Interface swaps in a nanobody designed against a DUF7344 protein

The target is a DUF7344 domain-containing protein from Halobacteria: MKTDTLPNQGGVKRPSLTPNTTFRLLLDERRRQLLRTLTQSVGTHTVTDLVDHLQILEGPATPRGEVECSLLHVHLPILEEAGVVQYDTTVGTVKTTEKARSLDPYLELAAPHDR

The starting nanobody, numbered sequentially along its chain, is: QVQLVESGGGSVQAGGSLRLSCAASGRVSGIQDMAWFRQAPGKERENVAVIVPASGKTYYAESVKGRFTISRDNAKNTVYLQMNSLKPEDTAVYYCAAIVIFVLPGGKTKVEIYWGQGTQVTVSS

Predicted starting complex, target first:
Amino acid sequence: MKTDTLPNQGGVKRPSLTPNTTFRLLLDERRRQLLRTLTQSVGTHTVTDLVDHLQILEGPATPRGEVECSLLHVHLPILEEAGVVQYDTTVGTVKTTEKARSLDPYLELAAPHDR
Amino acid sequence: QVQLVESGGGSVQAGGSLRLSCAASGRVSGIQDMAWFRQAPGKERENVAVIVPASGKTYYAESVKGRFTISRDNAKNTVYLQMNSLKPEDTAVYYCAAIVIFVLPGGKTKVEIYWGQGTQVTVSS
């Protein structure tokens, strides 16, 4: 997956994604919930904290290992490649970027149909 | 902004029962989900039960289904975990957790997870 950034000429702030990348990021329900957790929570998050959030929201029948594995190997890599999160693999922390804010309207629109 | 206090932990023999309580205080009107987690020594913590206060729906891990019951006092912001038929494998520190939504200026929401300090449950053979 290539990084999806609109051209930024002349120093104008452009925290947006192409439509194709936006919809790709939004296709997966767990990824949408992860994004909501990240954009609606204060500060930097650990992978452990994100797994706790998702376990509560998905319910305890989903094994913790499945949630954690999908975050580490599928969702966080996709979000980092798109420039939506900064994932520090050494410390195990995740932080959103300005690009993540462009997803907020879509996450709000989908929320009544998720969970 | 939300405080969670667990109580009711202790030691029991296998086959016994315990009831844990989690009292929530502070800005509790935004609580969306309440949950119990447990962490045994050397293991990652696991979610064992969830209750959604608005609907009363409950969810359980397979390992505790049929033995544990999560419930809520509707007049209080207190959640309980009734643990029956306890096994040595249930030995862990049990933590209460809550997902809380706050409304910020401009109508945007903020979601936080809050944790209690934990209460020890020890089940001996």
């Amino acid at each position: 997956m290539k990084t999806d950034t609109l051209p930024n000429q002349g120093g104008v702030k452009r925290p947006s994604l192409t439509p194709n990348t936006t919809f790709r990021l939004l296709l997966d329900e767990r990824r949408r919930q992860l994004l909501r957790t990240l954009t609606q929570s204060v500060g930097t998050h650990t992978v452990t904290d994100l797994v706790d959030h998702l376990q509560i929201l998905e319910g305890p029948a989903t094994p913790r290992g499945e949630v954690e594995c999908s975050l580490l190997h599928v969702h966080l890599p996709i979000l980092e490649e798109a420039g939506v999160v900064q994932y520090d693999t050494t410390v195990g922390t995740v932080k959103t970027t300005e690009k993540a804010r462009s997803l907020d309207p879509y996450l709000e629109l989908a929320a009544p149909h998720d969970r | 902004q939300v405080q969670l206090v667990e109580s009711g932990g202790g030691s029991v023999q296998a086959g016994g029962s315990l009831r844990l309580s989690c009292a929530a205080s502070g800005r509790v009107s935004g609580i969306q989900d309440m949950a119990w987690f447990r962490q045994a020594p050397g293991k990652e913590r696991e979610n064992v039960a969830v209750i959604v206060p608005a609907s009363g729906k409950t969810y359980y891990a397979e390992s505790v289904k049929g033995r544990f019951t999560i419930s809520r006092d509707n007049a209080k912001n207190t959640v309980y975990l009734q643990m029956n038929s306890l096994k040595p494998e249930d030995t862990a520190v049990y933590y209460c957790a809550a997902i809380v939504i706050f409304v910020l200026p401009g109508g945007k929401t903020k979601v936080e997870i809050y944790w209690g300090q934990g209460t020890q449950v020890t089940v001996s053979s």

All structures and effects described here come from computation, with none measured experimentally.

The first mutant changes the nanobody's Ala35 to Ser and Ile113 to Val. Ala35, in CDR1, rests on target Ile56, and Ile113, in CDR3, lies against His53 and Ile56 of the same target helix. The predicted effect is strongly negative, and no reliable complex emerges. Adding a hydroxyl and removing a methyl may both weaken the hydrophobic cover over Ile56.

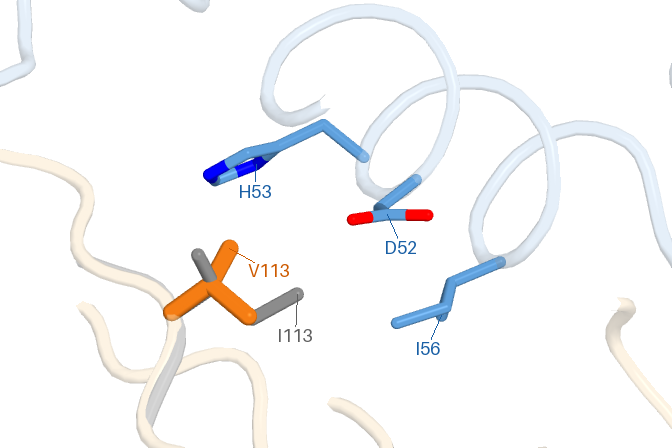
Ile113 to Val, overlaid on the earlier pose, with the old side chain gray, the new one orange, and target Asp52, His53 and Ile56 blue. Here and below, any dashes link polar atoms that lie close in one sampled model; the text counts only contacts that most of the models share.

Again from the starting design come Asp33 to Glu, Thr109 to Val and Ile113 to Leu. Asp33, in CDR1, touches target Ile56 and forms a salt bridge with target Arg115, while Thr109, in CDR3, hydrogen-bonds to target Gln40. The mutant ranks about the same and is set aside. Glu33 preserves the aspartate's contacts, Val109 loses the hydrogen bond, and Leu113 trades target Ile56 for Asp52. Small gains and losses may cancel.

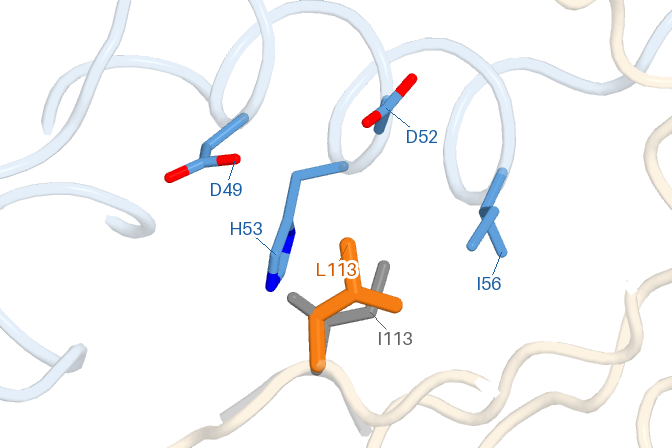
Ile113 to Leu beside target Asp49, Asp52, His53 and Ile56.

The next swaps all fall in CDR3: Ala97 to Arg, Ile99 to Val and Glu112 to Asp. Ile99 sits against target Ile56 and Leu57, whereas Ala97 only grazes Ile56 and Glu112 skims target Val42 and His53. This ranks far worse, with no dependable placement on the target. A long, charged arginine may not fit beside Ile56, though the shorter residue at 99 could also contribute.

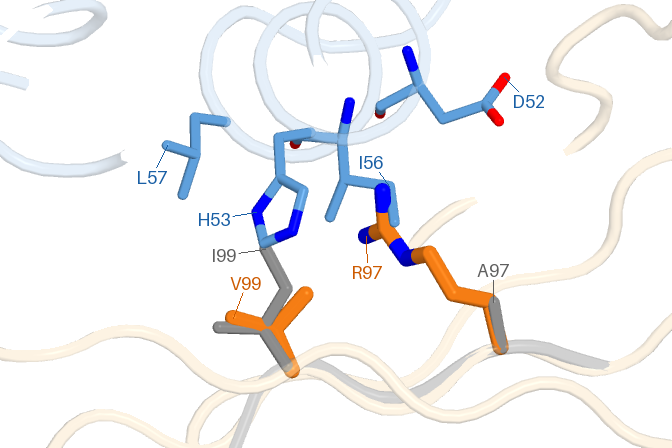
Ile99 to Val and Ala97 to Arg, overlaid on the earlier pose near target Asp52, His53, Ile56 and Leu57.

Asp33 to Met, Ile99 to Asp and Val111 to Tyr follow. The first two positions meet target Ile56. Val111, in CDR3, leans on target Gln40 and makes backbone hydrogen bonds to it and to neighbouring Ser41. The predicted effect is large and negative, leaving the binding mode unresolved. A carboxylate facing target Ile56 and Leu57 would be costly to desolvate, and methionine cannot keep the salt bridge.

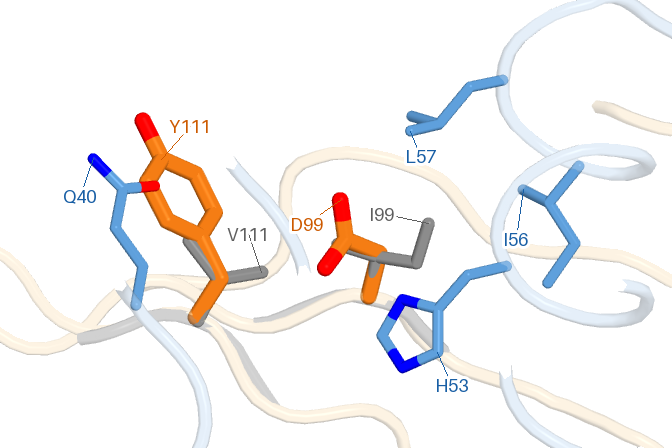
Val111 to Tyr and Ile99 to Asp, superposed on the earlier pose with target Gln40, His53, Ile56 and Leu57.

Another mutant combines Asp33 to Gly, Lys110 to Ser and Val111 to Phe. On the target, Asp33 pairs with Arg115, Lys110 of CDR3 lies along Val42, and Val111 holds Gln40 and Ser41. It ranks worse. The nanobody docks differently, with Phe111 against target Phe23, Leu26 and Tyr106, and Gly33 and Ser110 making only glancing contact. The ring may prefer another hydrophobic patch once the original contacts are weakened.

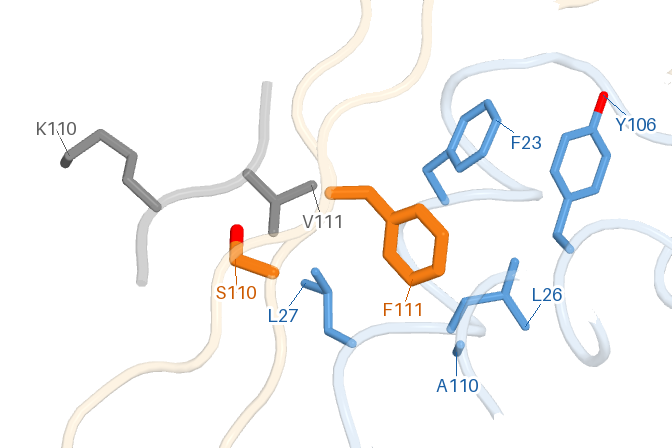
Val111 to Phe and Lys110 to Ser near target Phe23, Leu26, Leu27 and Tyr106, with the old binder overlaid on the new pose.

Next are Tyr59 to Phe, Ala97 to Phe and Val111 to Asn. Tyr59, in CDR2, rests on target Pro60, Ala97 is at the edge of target Ile56, and Val111 covers target Gln40. The mutant ranks much worse and cannot be placed with confidence. Both replacements of Ala97 so far are bulky, so crowding is plausible, but asparagine also removes a nonpolar side chain at 111.

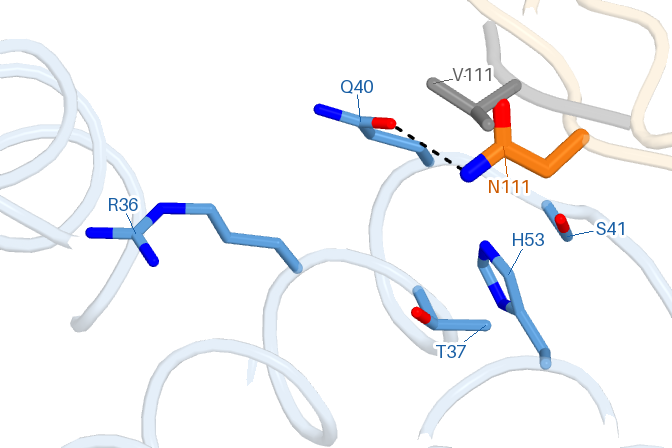
Val111 to Asn among target Arg36, Thr37, Gln40, Ser41 and His53.

Asp33 to Arg reverses the charge facing target Arg115, and Glu112 to Gly, made with it, removes a side chain that brushes target Val42 and His53. The predicted effect is neutral, so the starting sequence remains the working design. Arg33 lies across target Ile56 and Leu57 and hydrogen-bonds to the Leu57 backbone, while Gly112 has no lasting contact. The salt bridge therefore seems replaceable.

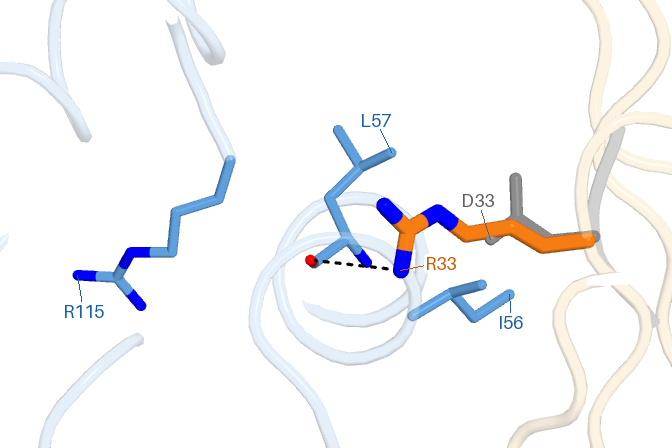
Asp33 to Arg with target Ile56, Leu57 and Arg115.

Ile113 to Leu is now tested alone, at the position covering target His53 and Ile56. It ranks better and becomes the working design. Leu113 sits against target Asp52 and His53, and the nanobody's framework Ala61 gains contact with target Pro60. Moving the side-chain branch outward probably suits the helix surface. It also suggests that Glu33, Val109 or both masked this benefit earlier.

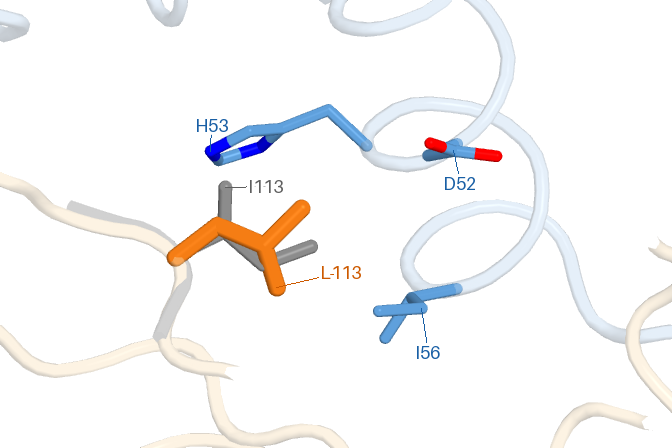
Ile113 to Leu against target Asp52, His53 and Ile56.

On that background come Asp33 to Tyr, Lys110 to Tyr and Leu113 to Met. Asp33 still pairs with target Arg115, Lys110 just reaches target Gln40 and Val42, and Leu113 covers target Asp52 and His53. The predicted effect is sharply negative, with no trustworthy pose. Tyrosine gives up the salt bridge and methionine the branched shape of leucine, but the cause cannot be assigned.

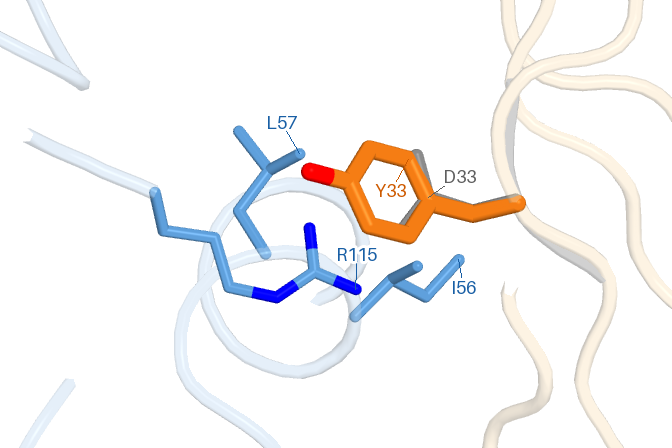
Asp33 to Tyr, overlaid on the earlier pose beside target Ile56, Leu57 and Arg115.

Val52 to Tyr, Thr109 to Glu and Lys110 to Asn alter residues with only marginal contacts in the working design: Val52, in CDR2, with target Arg115, and the others around target Gln40. The ranking hardly moves, and the swaps are not kept. Tyr52 hydrogen-bonds to the target backbone at Ile56 and Leu57, Asn110 at Val42, and the nanobody's Ser55 at Arg115. However, its Val50 and Ala61 lose their packing against target Ile56 and Pro60, respectively, which may offset the polar gains.

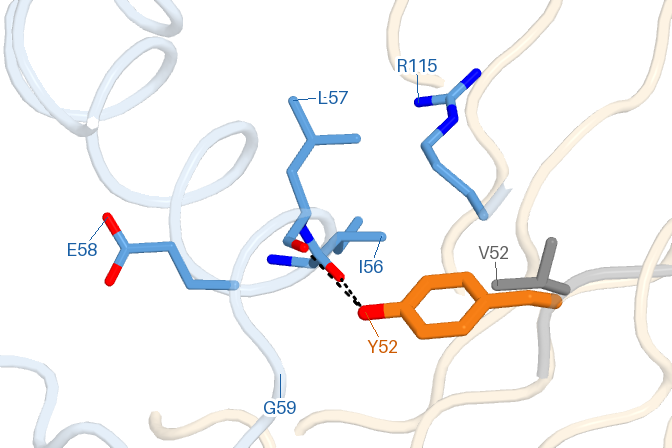
Val52 to Tyr near target Ile56, Leu57, Glu58, Gly59 and Arg115.

Asp33 to Met is then paired with Val52 to Thr, changing both the salt-bridge partner of target Arg115 and a valine that grazes it. This ranks far worse, and the complex is no longer well defined. Both mutants carrying Met33 fare badly, hinting that the position needs a polar link to the target, although neither isolates the swap.

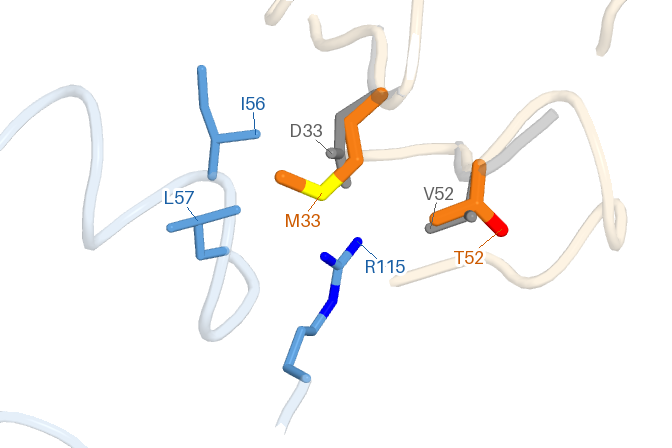
Asp33 to Met and Val52 to Thr, superposed on the earlier pose with target Ile56, Leu57 and Arg115.

Ala35 to Gln and Val52 to Ile enlarge the residues that touch target Ile56 and skim target Arg115, respectively. A strongly negative predicted effect follows, with no reliable docking. Since position 52 has accommodated a tyrosine, suspicion falls more on Gln35, which puts a long polar group where a methyl met the target.

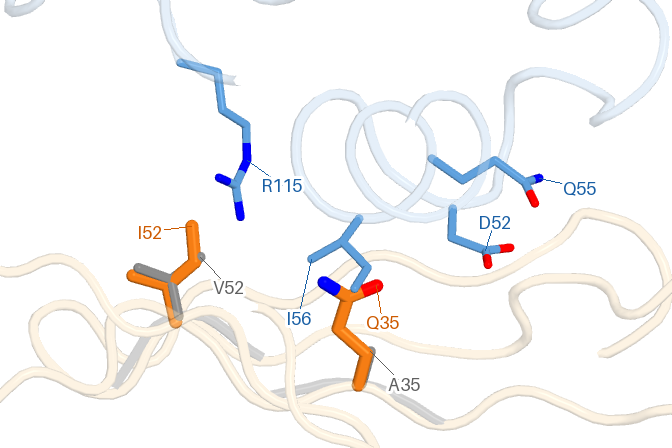
Ala35 to Gln and Val52 to Ile, overlaid on the earlier pose near target Asp52, Gln55, Ile56 and Arg115.

The next mutant carries Ile99 to Glu, Lys110 to Arg and Val111 to Ile. In the working design, Ile99 contacts target His53, Ile56 and Leu57, Lys110 grazes target Gln40 and Val42, and Val111 bonds to target Gln40 and Ser41. It ranks worse. Ile111 keeps the valine's contacts and Arg110 stays peripheral, but Glu99 exchanges its packing for a hydrogen bond to His53. That lost hydrophobic contact is the likeliest cost.

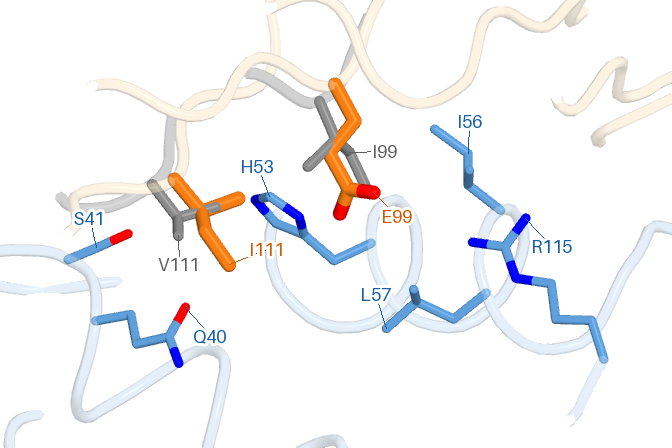
Val111 to Ile and Ile99 to Glu with target Gln40, Ser41, His53, Ile56 and Leu57.

Asp33 to Arg, Thr109 to Lys and Val111 to Ile come next. Asp33 meets target Ile56 and Arg115, Thr109 brushes target Gln40, and Val111 lies against it. The predicted effect is positive, and all three swaps join Leu113 in the working design. Arg33 again spans target Ile56 and Leu57 and bonds to the Leu57 backbone, Ile111 retains the backbone hydrogen bonds, and Lys109 only skims Gln40. The contacts do not show which swap supplies the gain.

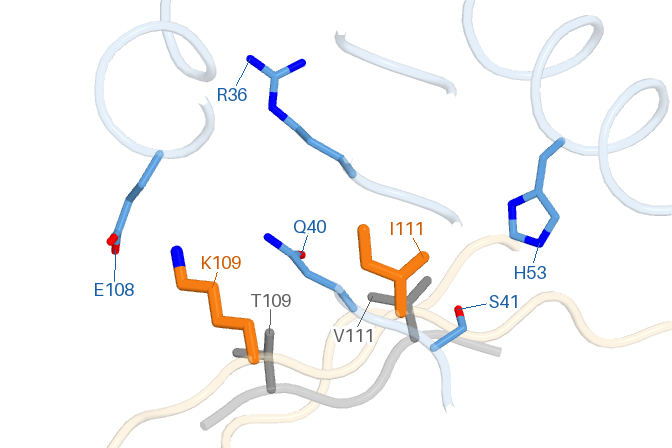
Val111 to Ile and Thr109 to Lys among target Arg36, Gln40, Ser41, His53 and Glu108.

From there, Tyr59 to Phe, Ile99 to Ala and Ile111 to Pro are tried. On the target, Tyr59 touches Pro60 and Arg115, Ile99 covers Ile56 and Leu57, and Ile111 bonds to Gln40 and Ser41. The predicted effect is negative. Phe59 keeps only Pro60, Ala99 scarcely reaches Ile56, and Pro111 touches Gln40 without the hydrogen bonds. Proline has no amide hydrogen to donate, which, together with the lost bulk at 99, probably explains the decline.

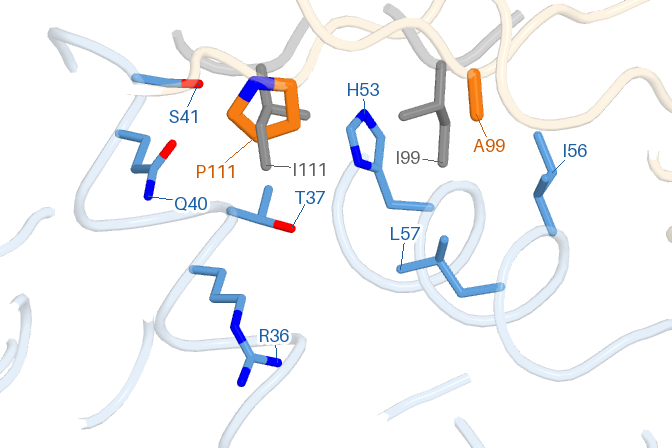
Ile111 to Pro and Ile99 to Ala near target Gln40, Ser41, His53, Ile56 and Leu57.

Ile99 to His and Lys110 to Arg change the residue over target Ile56 and Leu57 and the one along target Val42. This mutant ranks better, and both swaps are carried forward. Each new side chain keeps its predecessor's partners, and the nanobody's framework Phe37 gains contact with target Gln55. Histidine's flat ring may cover the patch in a way glutamate and alanine cannot, but such similar contacts leave the improvement largely unexplained, and either swap could be responsible.

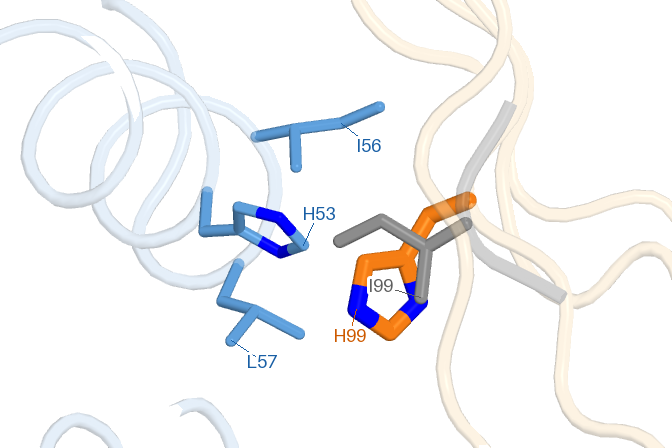
Ile99 to His beside target His53, Ile56 and Leu57.

Leu113 to Phe puts a ring at the position resting on target Asp52 and His53. The ranking is essentially unchanged, so leucine stays. Phe113 contacts target His53 and Ile56, while the nanobody's Ala35 and His99 lose their packing against Ile56. The ring seems to take over contact from its neighbours without adding to it.

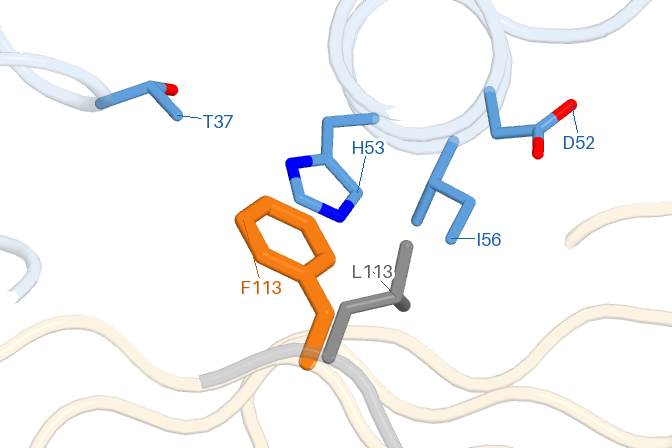
Leu113 to Phe with target Thr37, Asp52, His53 and Ile56.

The best design overall carries Arg33, His99, Lys109, Arg110, Ile111 and Leu113. It ranks far better than the start, and its interface is predicted with confidence.

Its sequence is: QVQLVESGGGSVQAGGSLRLSCAASGRVSGIQRMAWFRQAPGKERENVAVIVPASGKTYYAESVKGRFTISRDNAKNTVYLQMNSLKPEDTAVYYCAAHVIFVLPGGKKRIELYWGQGTQVTVSS

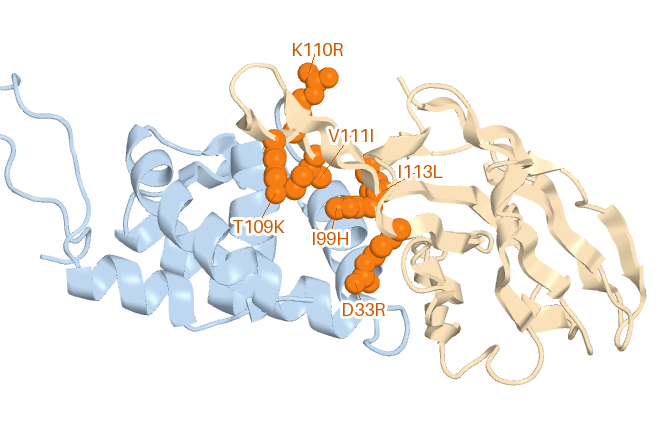
The whole final complex, with the target pale blue, the nanobody pale orange and the side chains that differ from the start as orange spheres.

The predictions favor a binder that closely covers the target's helical stretch from Asp52 to Leu57, especially Ile56. On the nanobody, that means alanine at 35, a side chain at 99 able to pack against Ile56 and Leu57, such as histidine or isoleucine, and leucine at 113, the only swap shown to help by itself, with phenylalanine about equal. Position 33 does best when it combines packing with a polar link, either arginine to the target backbone or an acid to target Arg115.

A second anchor is the backbone at nanobody position 111, which bonds to target Gln40 and Ser41 when the residue is isoleucine or valine. Beside it in the final model, Arg110 lies on target Val42 and Lys109 forms a salt bridge with target Glu108. Unchanged nanobody residues complete the interface: Asn47, Val50, Tyr59 and Ala61 surround target Pro60, Phe37 meets target Gln55, Glu44 pairs with target Arg64, and Arg45 and Trp115 engage target Asp52.

The predictions disfavor polar replacements at nanobody position 35, bulk at 97, acidic or shortened side chains at 99, methionine, tyrosine or glycine at 33, and aromatics, asparagine or proline at 111, although each of these warnings comes from mutants with several swaps. Extra hydrogen bonds bring no predicted gain in the mutants that pay for them with packing against target Ile56.